The surface this nanobody covers on its target, a DUF2147 domain-containing protein, is a stretch of β-strands and adjoining loops, where aromatic and aliphatic side chains lie among charged ones. Every structure and every effect on binding described here is a prediction model's presumably sensible guess, and none has been measured.

Target sequence: MKLFAKTTLAVAGISLASMAFAADPLANTTWQTYDEGKPKGVVKITESNGVLTGKLISTVSEKGQKHVGMTIISGLKADGNGKYSGGKITDPEKNKTYKLTANLNGSNLDLKGHLGPFSRSQTWKKK

Starting nanobody: EVQLVESGGRLVRTGGSLRLSCAASGRISSDYALGWFRQAPGKEREVVAAIFLRDGRLWHADFVKGRFTISRDNAKNTVYLQMNSLKPEDTAVYYCAAVDLRRGSPYLYLYWGQGTQVTVSS

Structure prediction before any mutation:
């Protein structure tokens, strides 16, 4: 494979960067959360090694201030076309964790928490 | 608010049957589900069966399918779990729960009973 030595070294490094380095649309985004229809807190989503993590960065709740910095979303992964799964969402007040699926549609992030046959939904707004 | 009182847990032999009852009271609307959860020692609480009040849909976990059946008596506001072909691994505290399914949260809001112990001996 005499020609392989020349072609393999030239090609391998070039094309990888654009696809691997394109940040997920959720990476470095900030989202308004709600409680009973009222603004409650703000979550920042970051990406590391294809995994999306969300941390609570502010809350209107005086008692909730101690939860600022807490990871709310963990292990979330893109499935393509604005769909996400494989993650968990944690209620900071009750420290309860649910399986998470999400759908990104423009400036709306539709979150669904799951436990067995039960699911609940909220739409977060991009800040 | 919502109150739930379980009864019927006891010691039974492998292969035996048992019926759990849950008396539900308080404000329970069609936007709730009623269900049974269980927690074995050292394990997380897990969903066993549920009934959705809006449409009467039933759900059973795969590990109990064909053995356990959830049902409801609307007139008495009572939920039952019929447990057949019991195995030692069914040993747990069984909890009745009311699950608030109204929109506005990615989290579940649940009301719990006190639990009833089911022990299945070899």
């Amino acid at each position: 494979m005499k020609l392989f030595a020349k072609t393999t070294l030239a090609v391998a490094g070039i094309s990888l960067a654009s696809m691997a380095f394109a940040a997920d649309p959720l990476a470095n985004t900030t989202w308004q959360t709600y409680d009973e229809g009222k603004p409650k807190g703000v979550v920042k989503i970051t990406e590391s090694n294809g995994v999306l993590t969300g941390k609570l960065i502010s809350t209107v709740s005086e008692k909730g201030q101690k939860h600022v910095g807490m990871t709310i979303i963990s292990g979330l992964k893109a499935d393509g076309n604005g769909k996400y799964s494989g993650g968990k969402i944690t209620d900071p007040e009750k420290n309860k964790t649910y399986k998470l699926t999400a759908n990104l549609n423009g400036s709306n992030l539709d979150l669904k928490g799951h436990l067995g046959p039960f699911s609940r939904s909220q739409t977060w707004k991009k800040k | 608010e919502v109150q739930l009182v379980e009864s019927g847990g006891r010691l039974v032999r492998t292969g035996g049957s048992l019926r759990l009852s849950c008396a539900a009271s308080g404000r329970i609307s069609s936007d709730y589900a009623l269900g049974w959860f269980r927690q074995a020692p050292g394990k997380e609480r897990e969903v066993v069966a549920a009934i959705f009040l809006r449409d009467g849909r039933l759900w059973h976990a795969d590990f109990v399918k064909g053995r356990f059946t959830i049902s409801r008596d609307n007139a008495k506001n009572t939920v039952y779990l019929q447990m057949n072909s019991l195995k030692p691994e069914d040993t747990a505290v069984y909890y009745c729960a009311a699950v608030d399914l109204r929109r506005g949260s990615p989290y579940l809001y649940l009301y719990w009973g006190q639990g009833t112990q089911v022990t299945v001996s070899s």

Residues are numbered sequentially along each chain, without an antibody numbering scheme. At the start, binder Ala33, Phe37, Val47, Ala50, Phe52 and Val99 surround target Phe118, and binder Trp59 rests on target Pro117. The CDR3 backbone hydrogen-bonds to the target strand running from Arg120 to Gln122. Further along CDR3, Pro106, Tyr107 and Leu108 cover a patch that includes target Ile89, Tyr98 and Leu115. Each design is made from the best one so far, the incumbent, and compared with it.

Design 1 carries p.Leu108Tyr and comes out far behind in the prediction. Binder Leu108 lies against target Tyr98, Leu115, Phe118 and Arg120, with its backbone hydrogen-bonded to Tyr98. Tyrosine keeps these neighbours and adds hydrogen bonds to the target backbone from Phe118 to Arg120, but the bond to Tyr98 disappears and binder Phe37 leaves Phe118. The larger ring may disturb a fit that suits leucine.

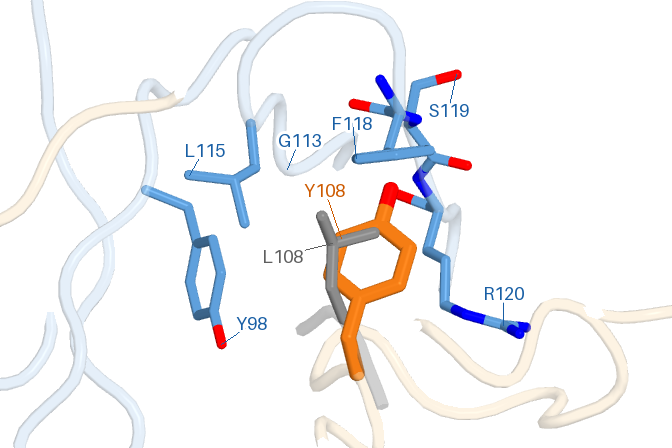
Binder p.Leu108Tyr beside target Tyr98, Leu115, Phe118 and Arg120, with the old side chain gray, the new one orange and target residues blue. These views use one predicted model apiece and draw its polar contacts as dashes; the text follows the consensus of the predictions, so the two can differ.

Design 2, p.Arg103Trp/p.Tyr107Ala, is much less likely to bind, by the model. Binder Arg103 only grazes target Arg120, whereas binder Tyr107 spreads over target Ile89, Thr90, Asp91 and Tyr98. The variant cannot be placed reliably on the target. Losing the broad aromatic contact is a plausible cause, though the new tryptophan may contribute.

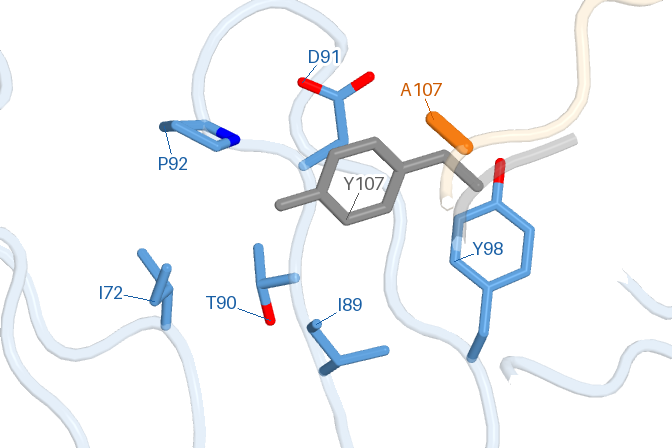
Binder p.Tyr107Ala with target Ile89, Thr90, Asp91 and Tyr98.

With p.Leu101Ile in design 3, the modelled interaction gets much weaker. Leu101 in CDR3 makes only glancing contact with target Phe118 and Arg120, and the isoleucine forms a backbone hydrogen bond to Arg120. These contacts do not explain the drop.

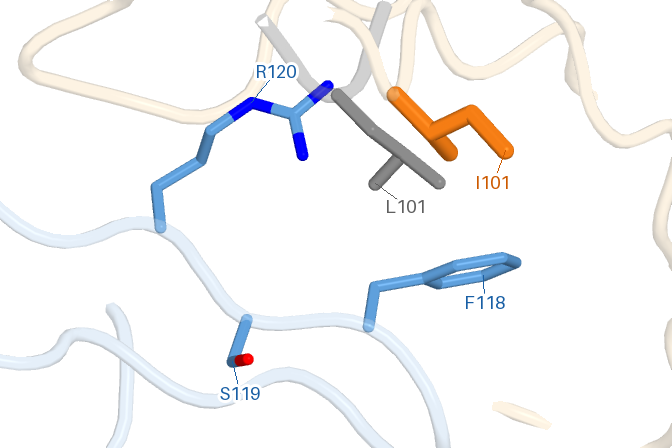
Binder p.Leu101Ile near target Phe118, Ser119 and Arg120.

Design 4 introduces p.Ser29Thr and comes out ahead in the prediction. Neither residue at this CDR1 position has a lasting contact with the target. Elsewhere, binder Leu108 gains contact with target Ser119, and binder Tyr109 with target Arg120, so any effect of the added methyl group is presumably indirect. This design becomes the incumbent.

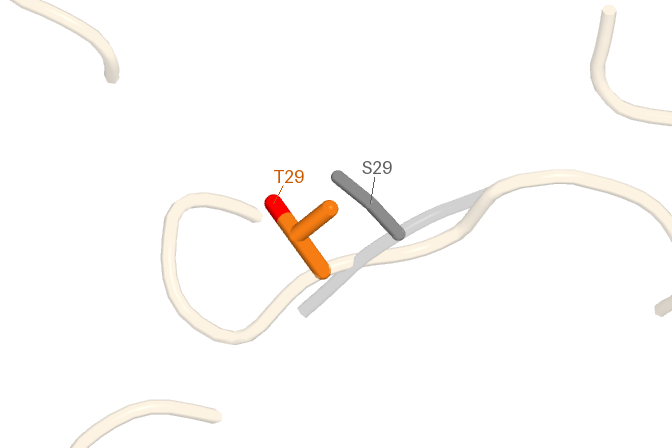
Binder p.Ser29Thr, with no target residue near enough to draw.

Design 5 combines p.Arg103Gly/p.Pro106Val, and the modelled interaction gets stronger. Binder position 103 stays at the fringe of the interface. Valine keeps the proline's contacts with target Ile89 and Gln122 and also reaches Leu111, which suggests that a small branched side chain suits this hydrophobic spot. Binder Leu108 and Leu110 pick up target His114 and Leu115 respectively, while binder Tyr109 moves from target Arg120 to Lys94. This comparison cannot divide the credit, and both substitutions are carried forward.

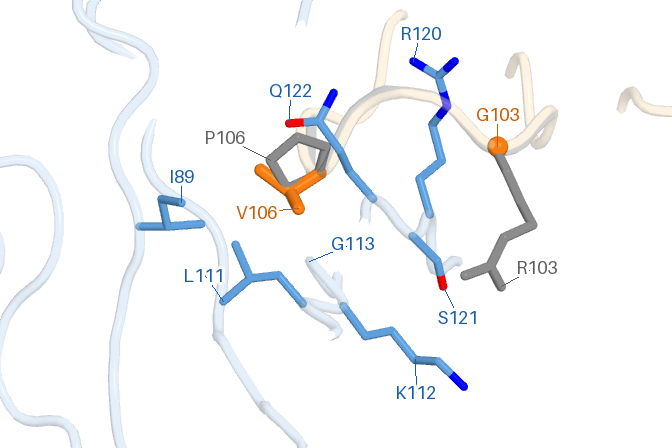
Binder p.Arg103Gly/p.Pro106Val with target Ile89, Leu111, Arg120 and Gln122.

In design 6, p.Val99Ile/p.Val106Ile makes binding far less likely, by the model. Binder residue 99 still touches target Phe118. Binder Ile106 extends to target Lys112 and Gly113 but leaves Gln122. Although new backbone bonds form to target Arg120, binder Gly104 and Ser105 lose their main-chain pairing with target Ser121. Extra bulk may push CDR3 out of register with the strand, and either substitution could be responsible.

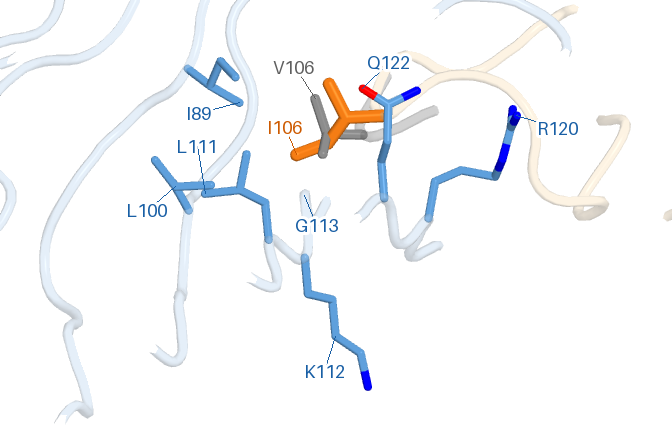
Binder p.Val106Ile among target Ile89, Leu111, Lys112 and Gly113.

Design 7, p.Ala33Leu, falls far behind the incumbent in the prediction. Ala33 in CDR1 is part of the pocket around target Phe118, and with leucine there the model finds no dependable arrangement of the complex. The longer side chain probably takes up room that the target's ring needs.

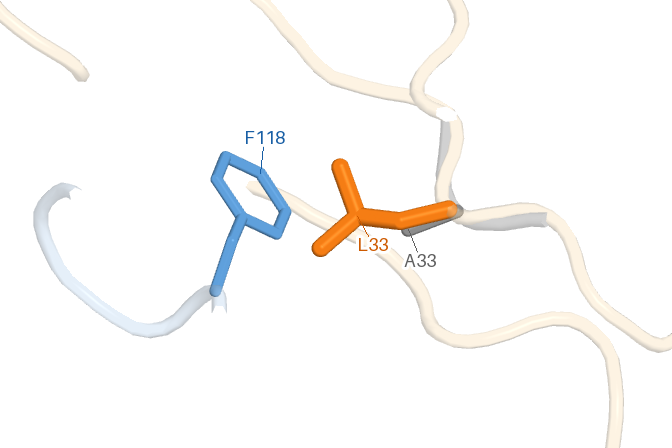
Binder p.Ala33Leu beside target Phe118, with the variant laid onto the earlier design's pose.

Design 8 makes the reversal p.Gly103Arg, and the modelled interaction is essentially unchanged. Where glycine hardly meets the target, arginine forms a salt bridge with target Glu36 and a backbone bond to Arg120. In exchange, binder Asp100 and Arg102 lose their backbone bonds to Arg120, and binder Gly104 its pairing with target Ser121. The tie suggests that Val106 supplies most of the gain in design 5. The incumbent keeps Gly103.

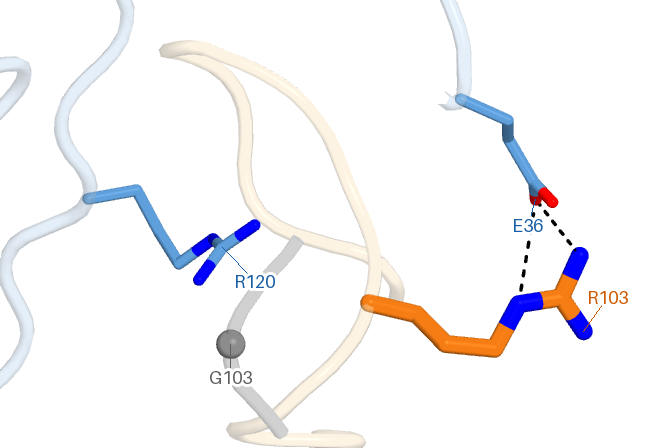
Binder p.Gly103Arg with target Glu36 and Arg120, the old binder laid onto the new pose.

For design 9, p.Leu101Ile/p.Leu108Asp, the predicted interaction is much weaker. Binder residue 101 stays on target Phe118, but Asp108 retains none of the leucine's contacts, which reach from target Tyr98 across Leu115 to Arg120, and the nanobody shifts. A short, charged side chain is probably a poor match for this largely nonpolar patch. However, p.Leu101Ile is costly alone in design 3, so aspartate cannot take all the blame.

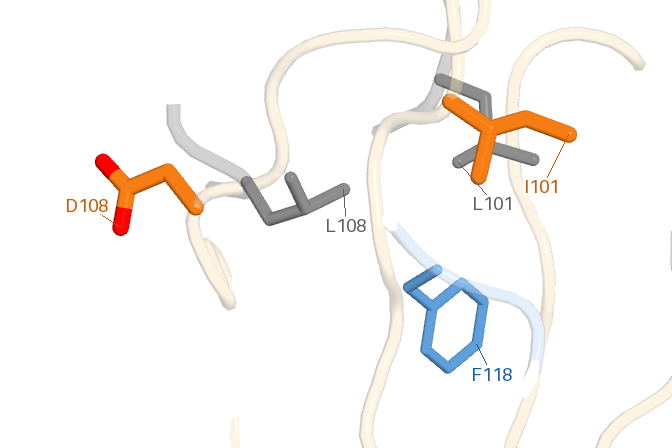
Binder p.Leu101Ile/p.Leu108Asp with target Phe118, the old binder laid onto the new pose.

Design 10 has p.Tyr107Asn and is, by the model, much less likely to bind. The binder's tyrosine covers target Ile89, Thr90, Asp91 and Tyr98 and hydrogen-bonds to the Thr90 backbone. Asparagine keeps the backbone bond to target Arg120, but its side chain engages only Asp91. A hydrogen bond there apparently cannot replace the ring's broad packing, which agrees with design 2.

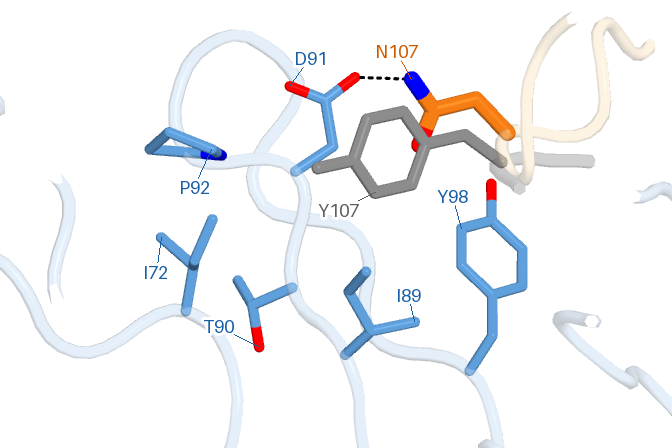
Binder p.Tyr107Asn with target Ile89, Thr90, Asp91 and Tyr98.

Design 11 pairs p.Val99Ile/p.Ser105Asp and trails by a wide margin in the prediction. Binder residue 99 remains against target Phe118, and residue 105 keeps its main-chain bond with target Ser121. The new carboxylate, however, sits close to target Asp35, where repulsion is plausible. Because Ile99 also appears in design 6, it remains a suspect too.

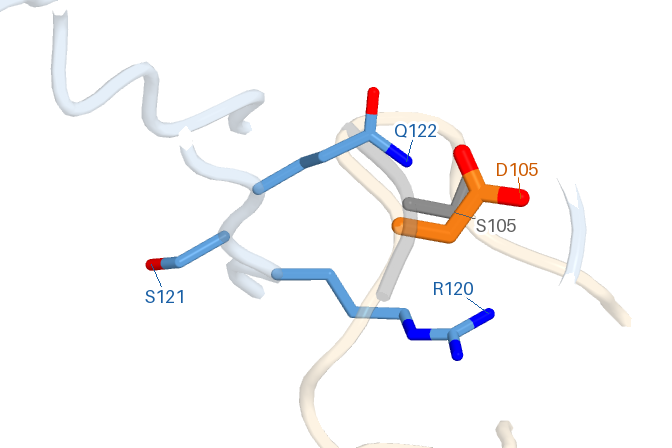
Binder p.Ser105Asp alongside target Arg120, Ser121 and Gln122.

With p.Leu110Phe, design 12 is more likely to bind, by the model. Leu110 in CDR3 touches target Leu115, and phenylalanine reaches both Leu115 and Phe118, although binder Leu101 gives up its own contact with Phe118. The flat ring seems to extend the hydrophobic cover over these neighbouring target side chains. Phe110 joins Thr29, Gly103 and Val106 in the incumbent.

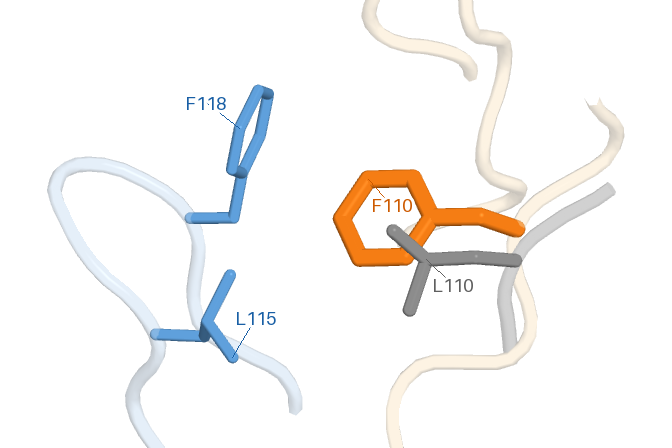
Binder p.Leu110Phe next to target Leu115 and Phe118.

Design 13, p.Phe52Leu/p.Ser105His, weakens the modelled interaction sharply. Phe52 in CDR2 lies on target Pro117 and Phe118, while leucine holds on to neither. Binder His105 keeps the pairing with target Ser121, hydrogen-bonds to Asp35 and touches Arg120, but binder Gly104 loses its main-chain bond to target Glu36. The cost could come from opening the Phe118 pocket, crowding the loop, or both.

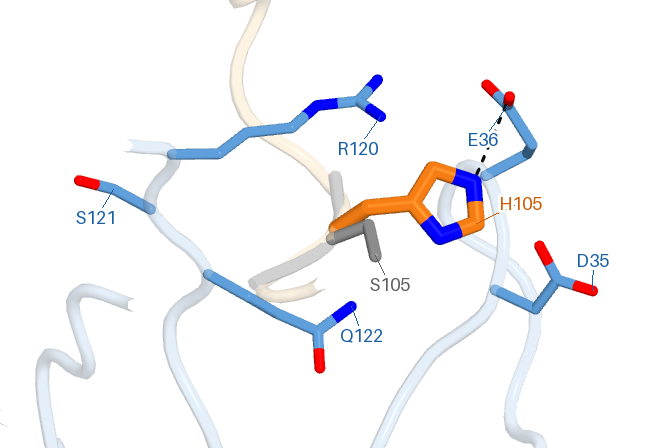
Binder p.Ser105His with target Asp35, Glu36, Arg120 and Ser121.

Design 14 carries p.Asp100Asn/p.Arg102Lys and finishes about level in the prediction. Binder residue 100 loses its backbone bond to target Arg120. Lys102 keeps its own such bond but lacks the arginine's salt bridge with target Glu36, and binder Ser105 gains contact with Arg120. The salt bridge therefore looks dispensable in this setting. Neither substitution is kept.

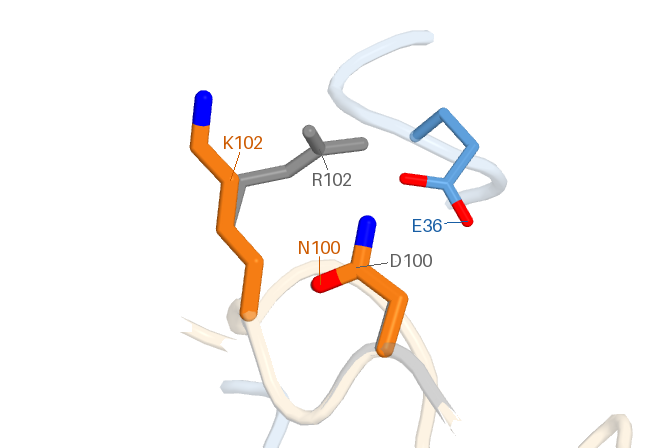
Binder p.Asp100Asn/p.Arg102Lys with target Glu36.

In design 15, p.Gly104Phe/p.Phe110Trp leaves the nanobody far less likely to bind, by the model. Binder Gly104 pairs with the backbones of target Glu36 and Ser121. Phenylalanine instead leans on target Glu36 and Gly37, retaining the bond to Gln122, and binder Ser105 also lets go of Ser121. Binder Trp110 touches the same residues as Phe110. The lost bonds suggest that glycine lets the loop approach closely, though the tryptophan's effect is not separated.

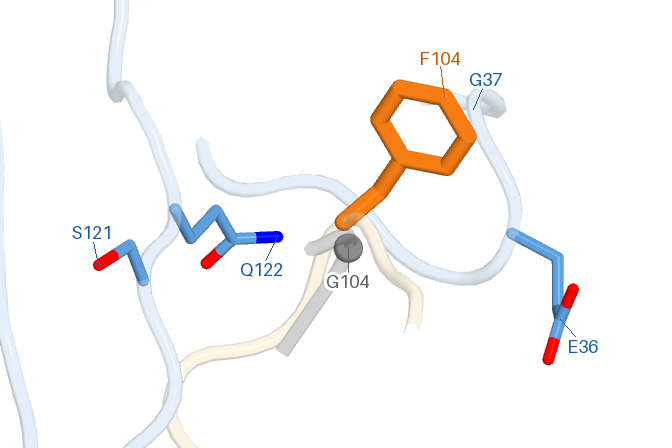
Binder p.Gly104Phe near target Glu36, Gly37, Ser121 and Gln122.

Design 16 applies p.Gly103Arg to the incumbent that now contains Phe110, and it comes out far behind in the prediction. Arginine again replaces a marginal contact with a salt bridge to target Glu36 and a backbone bond to Arg120. Binder Arg102 loses its bond to Arg120, and binder Gly104 loses its pairing with both target Glu36 and Ser121. The same substitution is neutral in design 8, so its cost seems to depend on the surrounding loop, perhaps on the Glu36 backbone bond lost here.

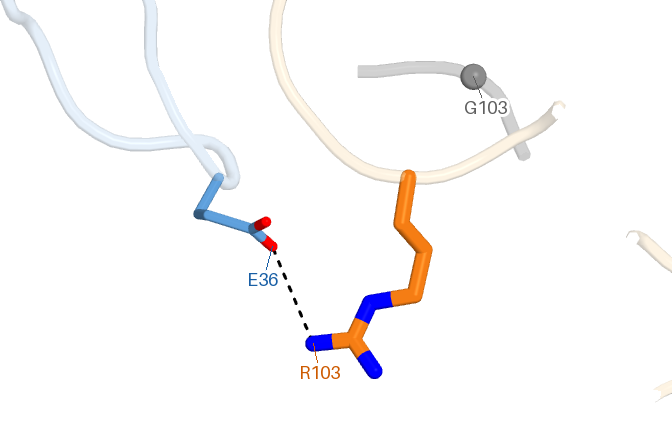
Binder p.Gly103Arg beside target Glu36, the old binder laid onto the new pose.

Design 17, p.Tyr109Glu, is about as likely to bind as the incumbent, by the model. Binder Tyr109 hydrogen-bonds to target Asp91 and rests against Lys94. Glutamate forms a salt bridge with Lys94 but brings its charge near Asp91, so attraction and repulsion may roughly cancel. Tyr109 stays.

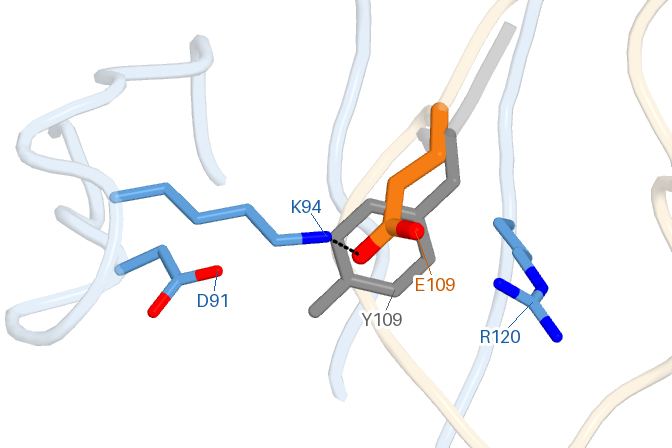
Binder p.Tyr109Glu with target Asp91, Lys94 and Arg120.

The best overall is design 12, which differs from the start by p.Ser29Thr/p.Arg103Gly/p.Pro106Val/p.Leu110Phe. It comes out far ahead of the starting nanobody in the prediction, and its interface is modelled with confidence.

Final nanobody: EVQLVESGGRLVRTGGSLRLSCAASGRITSDYALGWFRQAPGKEREVVAAIFLRDGRLWHADFVKGRFTISRDNAKNTVYLQMNSLKPEDTAVYYCAAVDLRGGSVYLYFYWGQGTQVTVSS

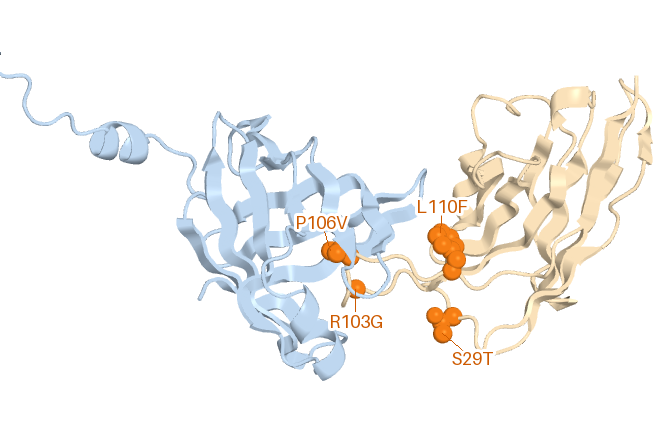
The whole final complex, with the target pale blue, the binder pale orange and the side chains that differ from the start as orange spheres.

Against this target, the predictions favor a binder that encloses target Phe118 and its neighbours Leu115 and Pro117 in a close-fitting hydrophobic pocket. On the binder, that means a small Ala33, leucine at 108 and phenylalanine at 110, probably with Phe52 and Val99 retained. The patch around target Ile89 and Tyr98 is best served by the aromatic ring of binder Tyr107 and a compact valine at 106. The predictions also favor a CDR3 backbone paired with the target strand at Ser121, with small residues at binder positions 103 to 105. Binder Thr29 helps without a steady contact of its own, while positions 100, 102 and 109 tolerate the polar replacements tried.

The changes to avoid, by the model, are extra bulk at binder position 33, a larger or charged residue at 108, loss of the ring at 107 and isoleucine at 101. A large residue at 104 and an acid near target Asp35 are also suspect, though each appears only alongside another substitution. New salt bridges and side-chain hydrogen bonds bring no predicted gain here when they come at the expense of hydrophobic packing or backbone pairing.